User: Which surface of the target does this minibinder cover? The target is a thioredoxin-like fold domain-containing protein from Pseudomonadota.

Target: MRPLKESLAGLALAALLMLGAAPARSTDLPPAADLRAEADLRAEAEQARRQGGPLIVIYSRRDCKYCETVKRDYLQPLTANPRYRQQVLVRQINQDSAAPLTDFRGQPSSHARFAADEKIKLVPVVAFYGPNGRRLAEPIVGARLPDFYQGYLEEAIEQSIGALQAR

Starting binder: SEEELLRRILRKIAEEYARERAGRRFSAQSLHEFAEEMYIKLGFSPEEARRLLRKQFKELRRLFREYRRRQ

The predicted pose of the binder on its target:
């Protein structure tokens, strides 16, 4: 039987080593899967509709830890999930980027301009689009309750599918 | 019992949410945030509210859907 002092000292030392380590954890983690919105938003929303589901857009920016968590843990797996990978498209818009994109009306825009037009202030935001930029479900805003994020995502996808079928 | 009290609170939360959101699109996120706010108003800390909701999420959604169906 080990003395209590040794057990407490061991736990304290382990905690200090974990705290004292300088893990570049956010910079050392693999990047999220390719979630770029390099395509025409109008064309991609129509493609998603033809597949029977939404175009899912995450609004992100540089240095957004929660955005990387949402992309890596919740959005990237959709593209590999047999339930969803054939029904949804997942794309990324960076609210702090001047990179060009074609908007839902077929007009030239940029990531930053389009995000501003959609009134995106804080990131992450995950939105669910149909043709002509119709919002098919309420967006998921922030990542304050990460344990529940999968449930939010699944509910919004099912609502989106239902909205497309109701027409 | 404590379980029975918590179930009554959860049912009340689901009913109140449904009334406040009548005619609006359902969002799992908004239901959870509403429930967290209600628990905080009842005197739970944010951490306690999150712990309870982690266990209660499926039941909360079920109660909400059941209440709306009966309206």
């Amino acid at each position: 039987m080990r003395p209590l002092k040794e057990s407490l000292a061991g736990l304290a030392l382990a905690a200090l080593l974990m705290l004292g380590a300088a893990p570049a954890r956010s910079t050392d983690l693999p990047p999220a899967a390719d979630l770029r919105a390099e395509a025409d938003l109008r064309a991609e929303a129509e493609q998603a509709r033809r597949q029977g589901g939404p175009l899912i857009v995450i609004y992100s920016r540089r240095d957004c830890k929660y955005c990387e968590t949402v992309k890596r843990d919740y959005l990237q797996p959709l593209t590999a999930n047999p339930r969803y990978r054939q029904q949804v498209l997942v794309r990324q818009i960076n609210q702090d980027s001047a990179a060009p994109l074609t908007d839902f009306r077929g007009q030239p825009s940029s990531h930053a301009r389009f995000a501003a037009d959609e009134k995106i202030k804080l990131v992450p935001v995950v939105a669910f689009y149909g043709p002509n930029g119709r919002r098919l479900a309420e967006p998921i805003v922030g990542a304050r309750l990460p344990d529940f994020y999968q449930g939010y995502l699944e509910e919004a996808i099912e609502q989106s599918i239902g909205a497309l079928q109701a027409r | 019992s404590e379980e029975e009290l918590l179930r009554r609170i959860l049912r009340k939360i689901a009913e109140e949410y449904a009334r406040e959101r009548a005619g609006r699109r359902f969002s799992a996120q908004s239901l959870h945030e509403f429930a967290e706010e209600m628990y905080i108003k009842l005197g739970f800390s944010p951490e306690e509210a999150r712990r309870l909701l982690r266990k209660q999420f499926k039941e909360l959604r079920r109660l909400f859907r059941e209440y709306r169906r009966r309206q």

Reply: It covers a loop running through Glu138 and Arg144, and a helical surface bearing Phe148, Tyr152 and Glu155. Throughout, residues numbered above 100 are the target's, and the rest are the binder's. All structures and changes in binding are computed, not measured.

User: In the first trial, how does leucine in place of Arg50 rank against the starting design?

Reply: Above it in predicted binding, so it becomes the running best. Arg50, in the binder's third helix, rests against Leu145, whereas leucine meets Phe148. A nonpolar side chain probably suits that aromatic ring.

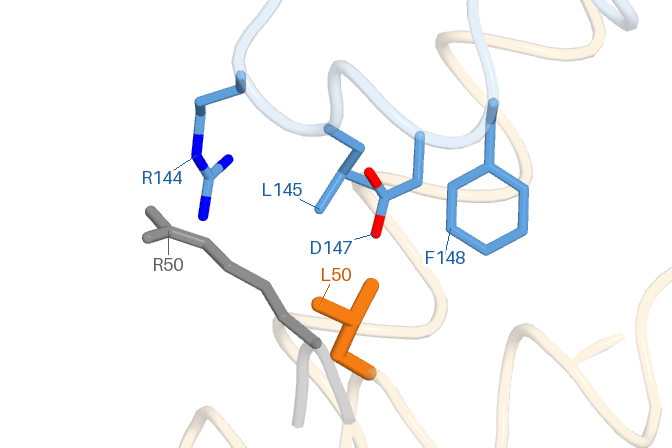
Leucine (orange) in place of Arg50 (gray), with target residues including Leu145 and Phe148 in blue. These views use one predicted model apiece and draw its polar contacts as dashes; the text follows the consensus of the predictions, so the two can differ.

User: Does binding survive methionine in place of Gln29, leucine in place of Glu36 and lysine in place of Leu53?

Reply: No, it is predicted to weaken greatly. In the second helix, Gln29 hydrogen-bonds to the Val141 backbone and Glu36 pairs with Arg144, while third-helix Leu53 touches Phe148. The variant cannot be placed reliably, so disruption of these pairings is only an inference.

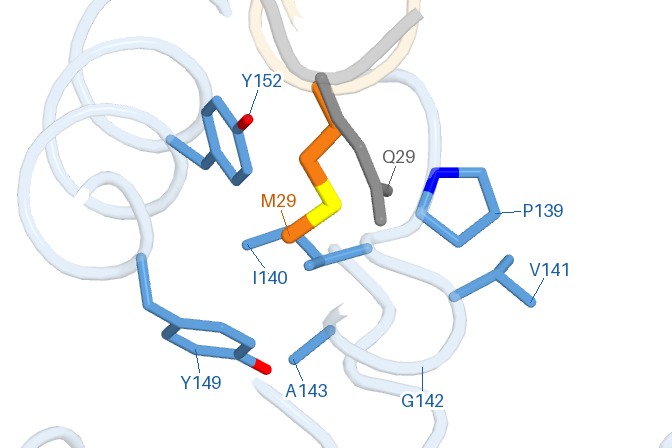
Methionine in place of Gln29, overlaid on the earlier pose near Ile140, Val141 and Tyr152.

User: Is binding worse or better with lysine in place of Arg8, phenylalanine in place of Ile13 and arginine in place of Leu50?

Reply: Worse, by prediction, with no dependable pose. Arg8 and Ile13, in the first helix, have no lasting target contact. Removing leucine from Phe148 plausibly contributes, since that reverses the first trial.

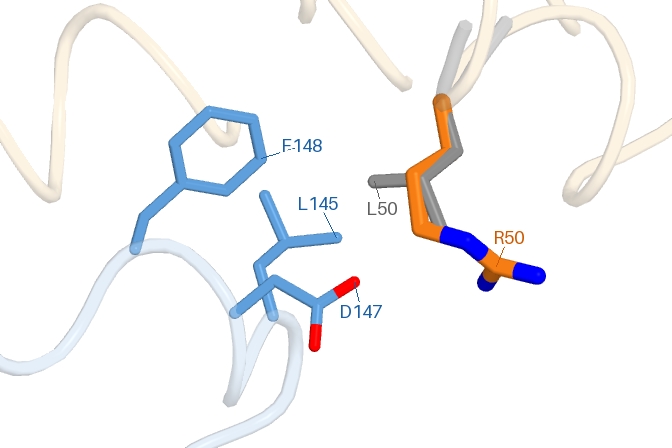
Arginine in place of Leu50, overlaid on the earlier pose near Leu145 and Phe148.

User: How does a variant rank with glutamate in place of Arg11, leucine in place of Arg25 and methionine in place of Arg61?

Reply: Far above the running best in predicted binding, and all three carry forward. In the binder's loop, Leu25 lies against Arg135 and Ala137, giving up arginine's hydrogen bond to the Arg135 backbone. Nearby, Phe26 gains a backbone-to-backbone hydrogen bond with Glu138, which Ser30 now bonds too. Met61, in the third helix, trades a salt bridge with Glu155 for packing, and position 11 stays off the interface. A better-seated loop may explain the gain, but no swap is isolated.

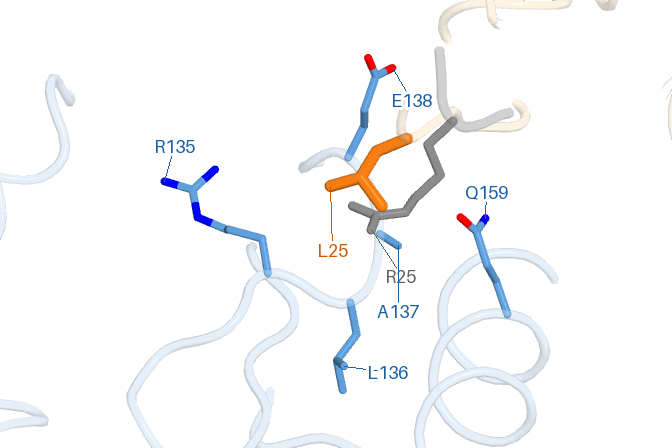
Leucine in place of Arg25, near Arg135, Ala137 and Glu138.

User: Does binding survive isoleucine in place of Phe57, tyrosine in place of Met61 and leucine in place of Arg65?

Reply: No, modelled binding falls sharply. In the third helix, Phe57 lies on Gly151 and Tyr152, while isoleucine meets Phe148 instead. Tyr61 hydrogen-bonds to Glu155, but Arg65's salt bridge there disappears, as does Phe26's bond to Glu138.

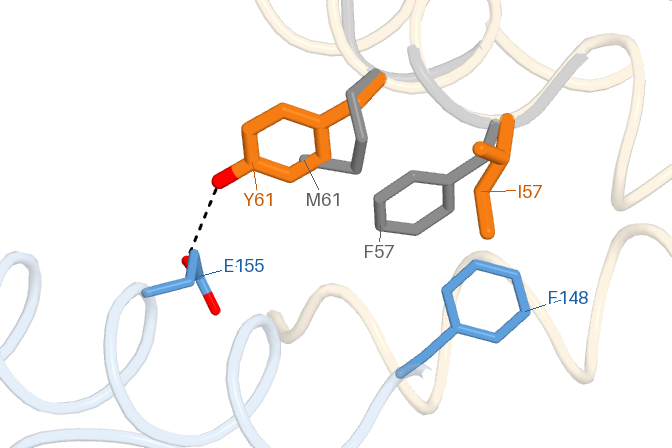
Isoleucine in place of Phe57 and tyrosine in place of Met61, near Phe148 and Glu155, with the old binder overlaid on the new pose.

User: Is binding worse or better with histidine in place of Gln29, lysine in place of Glu33 and phenylalanine in place of Glu36?

Reply: Far worse, as computed. Histidine keeps the bond to Val141, but Arg144 loses its salt bridge with Glu36 and its faint contact with Glu33. Removing negative charge beside that arginine is a likely cost.

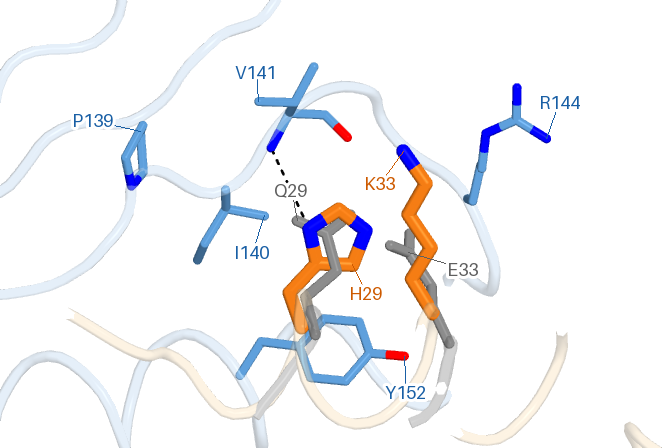
Histidine in place of Gln29 and lysine in place of Glu33, with Val141, Arg144 and Tyr152.

User: Where does lysine in place of Phe57 rank?

Reply: Far below the running best in predicted binding, with no trustworthy pose. The ring covers Gly151 and Tyr152, a spot that probably accommodates a charged, flexible chain poorly.

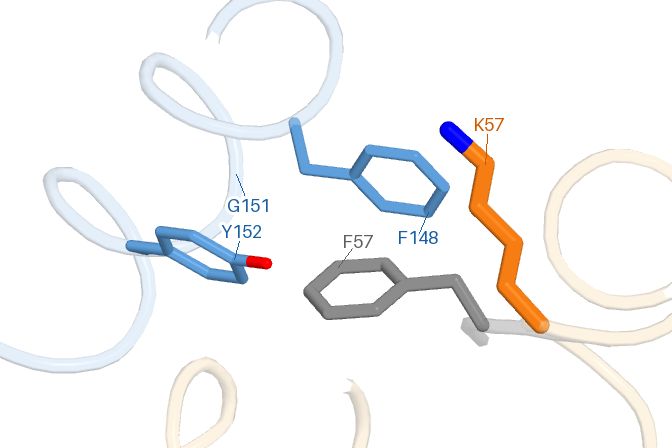
Lysine in place of Phe57, with Phe148, Gly151 and Tyr152.

User: Does binding survive asparagine in place of Arg21?

Reply: No, it is expected to weaken greatly. Arg21 reaches from the first helix to form a salt bridge with Glu138. Short, neutral asparagine makes no stable contact, and Ser30's bond to Glu138 goes too, suggesting that reach and charge matter here.

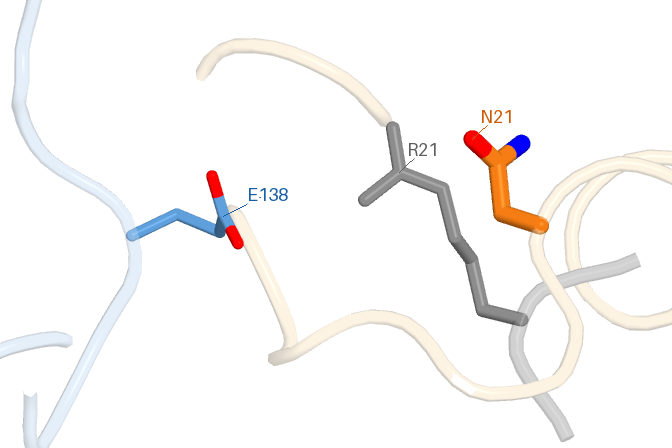
Asparagine in place of Arg21, with Glu138.

User: Is binding worse or better with leucine in place of Phe26, valine in place of Ser27 and lysine in place of Glu33?

Reply: Predicted binding is worse, and the binder sits differently. Phe26 bonds through its backbone to Glu138 and Gln159, Ser27 bonds to Glu138, and Glu33 grazes Arg144. None of the replacements holds a contact, so the loop may have lost its anchorage.

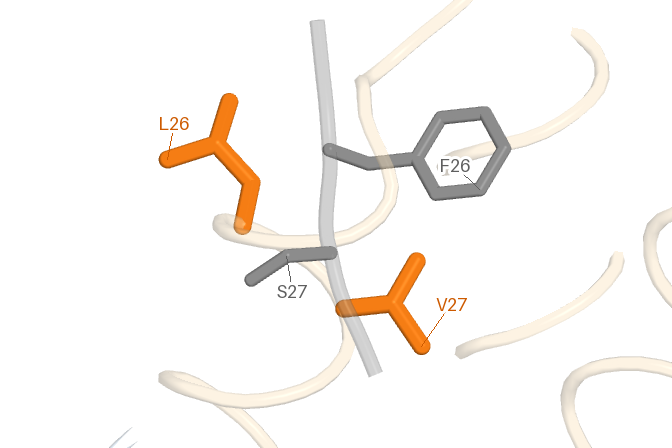
Leucine in place of Phe26 and valine in place of Ser27, with the old binder overlaid on the new pose.

User: How does a variant rank with glutamine in place of Leu25, histidine in place of Met61 and asparagine in place of Arg65?

Reply: Far below the running best in modelled binding. Glutamine bonds to the Leu136 backbone, but Phe26's bond to Glu138 is lost, and positions 61 and 65 both release Glu155. Either region could be responsible.

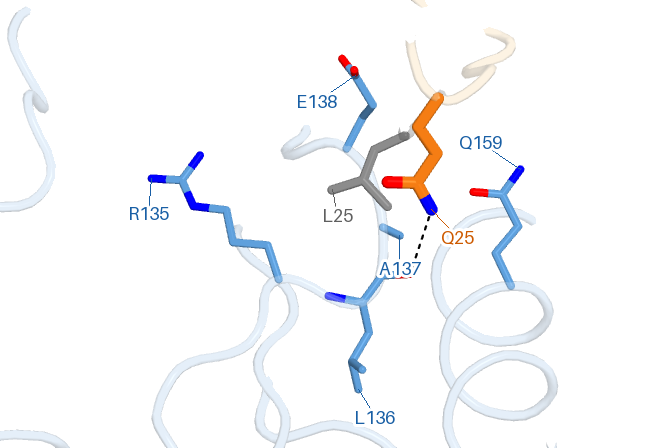
Glutamine in place of Leu25, near Leu136, Ala137 and Glu138.

User: Does binding survive proline in place of Leu25?

Reply: No, the prediction is much weaker. The pose shifts, proline touches Glu138 instead of Arg135 and Ala137, and both Phe26 and Ser30 lose their bonds to Glu138. Proline's constrained backbone may distort the loop, outweighing new bonds to Gly142 and Arg144.

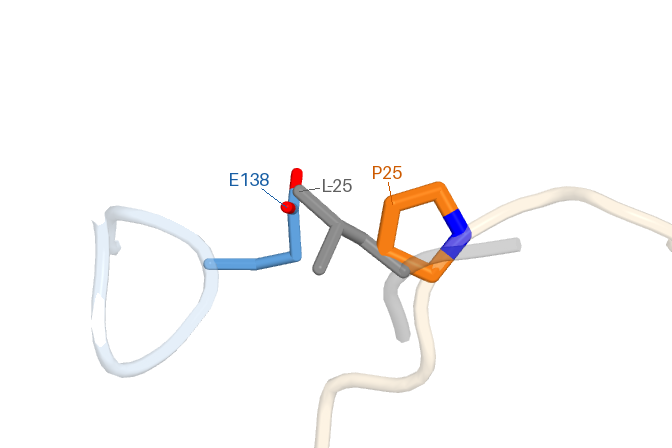
Proline in place of Leu25 near Glu138, with the old binder overlaid on the new pose.

User: Is binding worse or better with arginine in place of Gln29, phenylalanine in place of Leu53 and tyrosine in place of Phe57?

Reply: Far worse, by prediction. Gln29 fits against Ile140 and Tyr152, Leu53 brushes Phe148, and Phe57 covers Gly151 and Tyr152. Larger side chains might crowd this area, but the pose is too uncertain to tell.

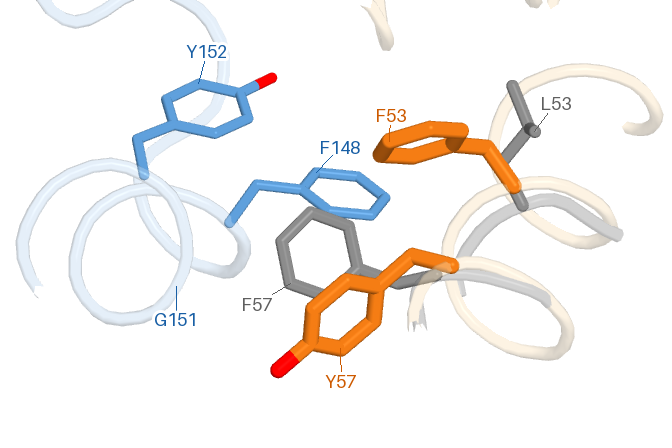
Tyrosine in place of Phe57 and phenylalanine in place of Leu53, overlaid on the earlier pose near Phe148, Gly151 and Tyr152.

User: How does a variant rank with arginine in place of Leu25, methionine in place of Ala28 and leucine in place of Phe57?

Reply: Below the running best in computed binding. Arg25 forms a salt bridge with Glu138, while Arg21 and Phe26 lose their links to it. Second-helix Met28 adds Gly151 to alanine's contacts, and Leu57 turns to Phe148. The new contacts apparently do not repay the losses.

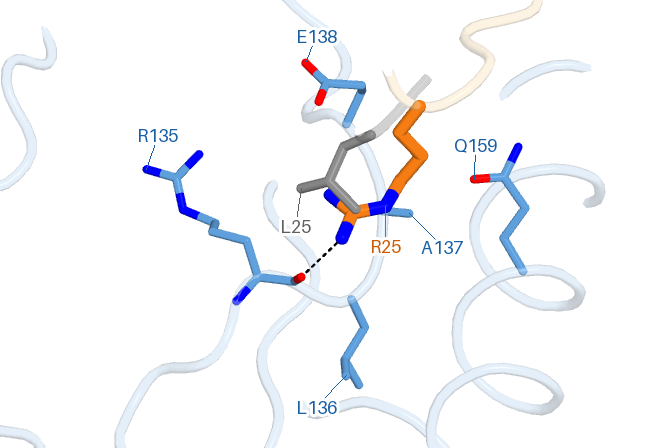
Arginine in place of Leu25, near Arg135, Leu136 and Glu138.

User: Does binding survive tyrosine in place of both Leu25 and Phe26, with valine in place of Phe57?

Reply: No, predicted binding drops steeply. Tyr25 exchanges packing for a bond to the Arg135 backbone, Tyr26 lacks the bonds to Glu138 and Gln159, and Val57 meets Phe148 rather than Gly151 and Tyr152. Met61 and Arg65 also leave Glu155.

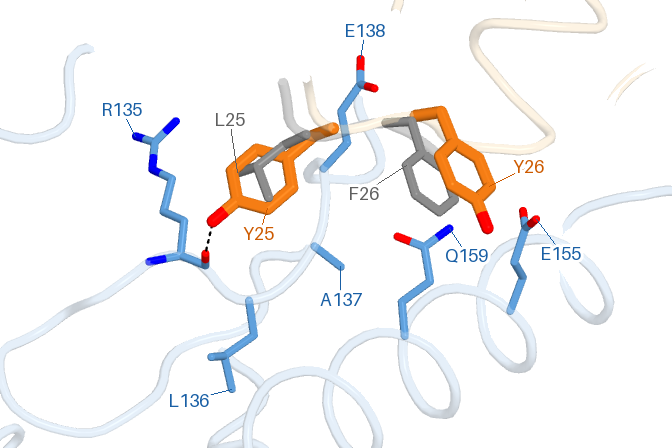
Tyrosine in place of Leu25 and Phe26, with Arg135, Glu138 and Gln159.

User: Is binding worse or better with alanine in place of Lys12, lysine in place of Glu37 and tyrosine in place of Leu53?

Reply: Better, by prediction, making this the running best. Tyrosine packs against Phe148, which leucine only skims, though Phe57 loses touch with Tyr152. Aromatic packing is a plausible reason. Positions 12 and 37 stay off the interface, but their contribution cannot be excluded.

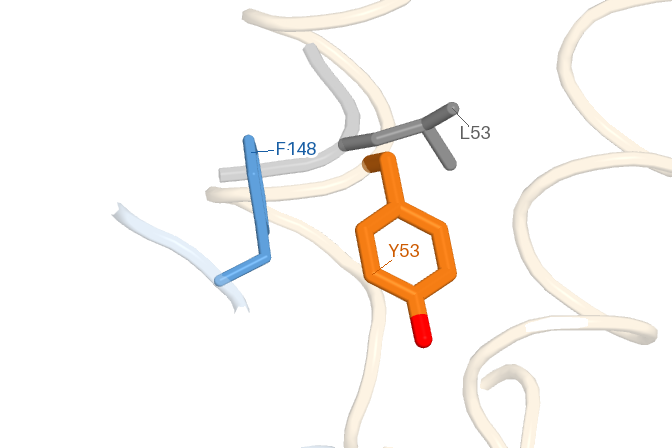
Tyrosine in place of Leu53, beside Phe148.

User: How does a variant rank with arginine in place of both Gln29 and Met61, and phenylalanine in place of Tyr53?

Reply: Far below the running best in expected binding. The original residues contact Val141, Glu155 and Phe148 respectively. With no reliable pose for the variant, contacts cannot explain the drop.

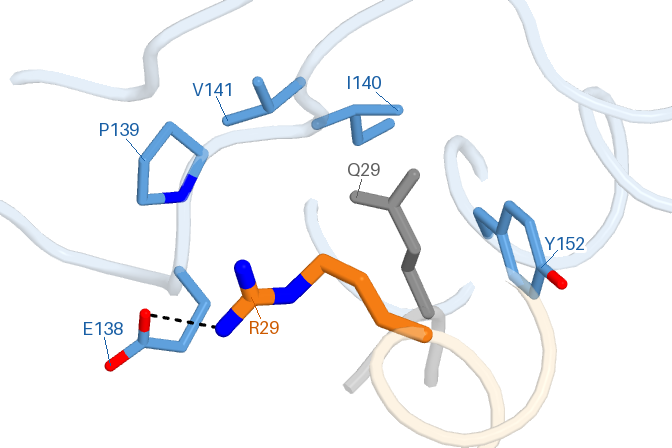
Arginine in place of Gln29, near Ile140, Val141 and Tyr152.

User: Which design is best overall?

Reply: The one carrying Glu11, Ala12, Leu25, Lys37, Leu50, Tyr53 and Met61, which is predicted to bind far better than the start, with a confidently modelled interface.

Final binder: SEEELLRRILEAIAEEYARERAGRLFSAQSLHEFAEKMYIKLGFSPEEALRLYRKQFKELMRLFREYRRRQ

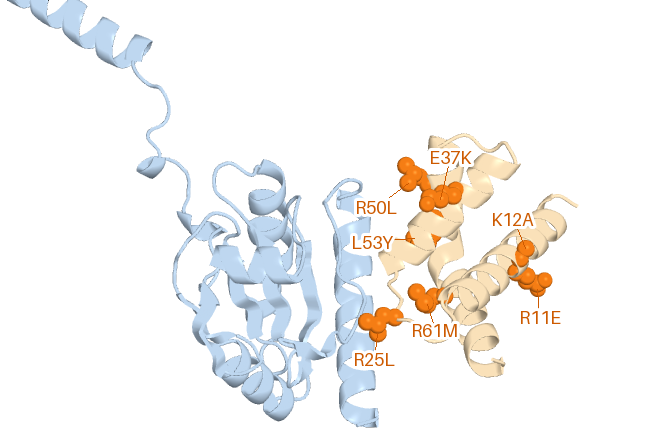
The final complex, with the target pale blue, the binder pale orange and side chains that differ from the start as orange spheres.

User: What does this target want from a binder?

Reply: The predictions favor a polar network around the target's Glu138: a long, positive Arg21, the Phe26 backbone, and small hydrogen-bonding Ser27 and Ser30, with nonpolar Leu25 alongside. Around Phe148 and Tyr152 they favor nonpolar or aromatic packing from Ala28, His32, Leu50 and Tyr53. Gln29 bonds to the Val141 backbone, acidic Glu36 pairs with Arg144, and Met61 and basic Arg65 meet Glu155.

The clearest swaps to avoid are asparagine at 21, proline at 25 and lysine at 57, each tested alone. Every variant replacing Gln29, Glu36, Phe57 or Arg65 also has weaker predicted binding, though mostly with other swaps that could share the blame.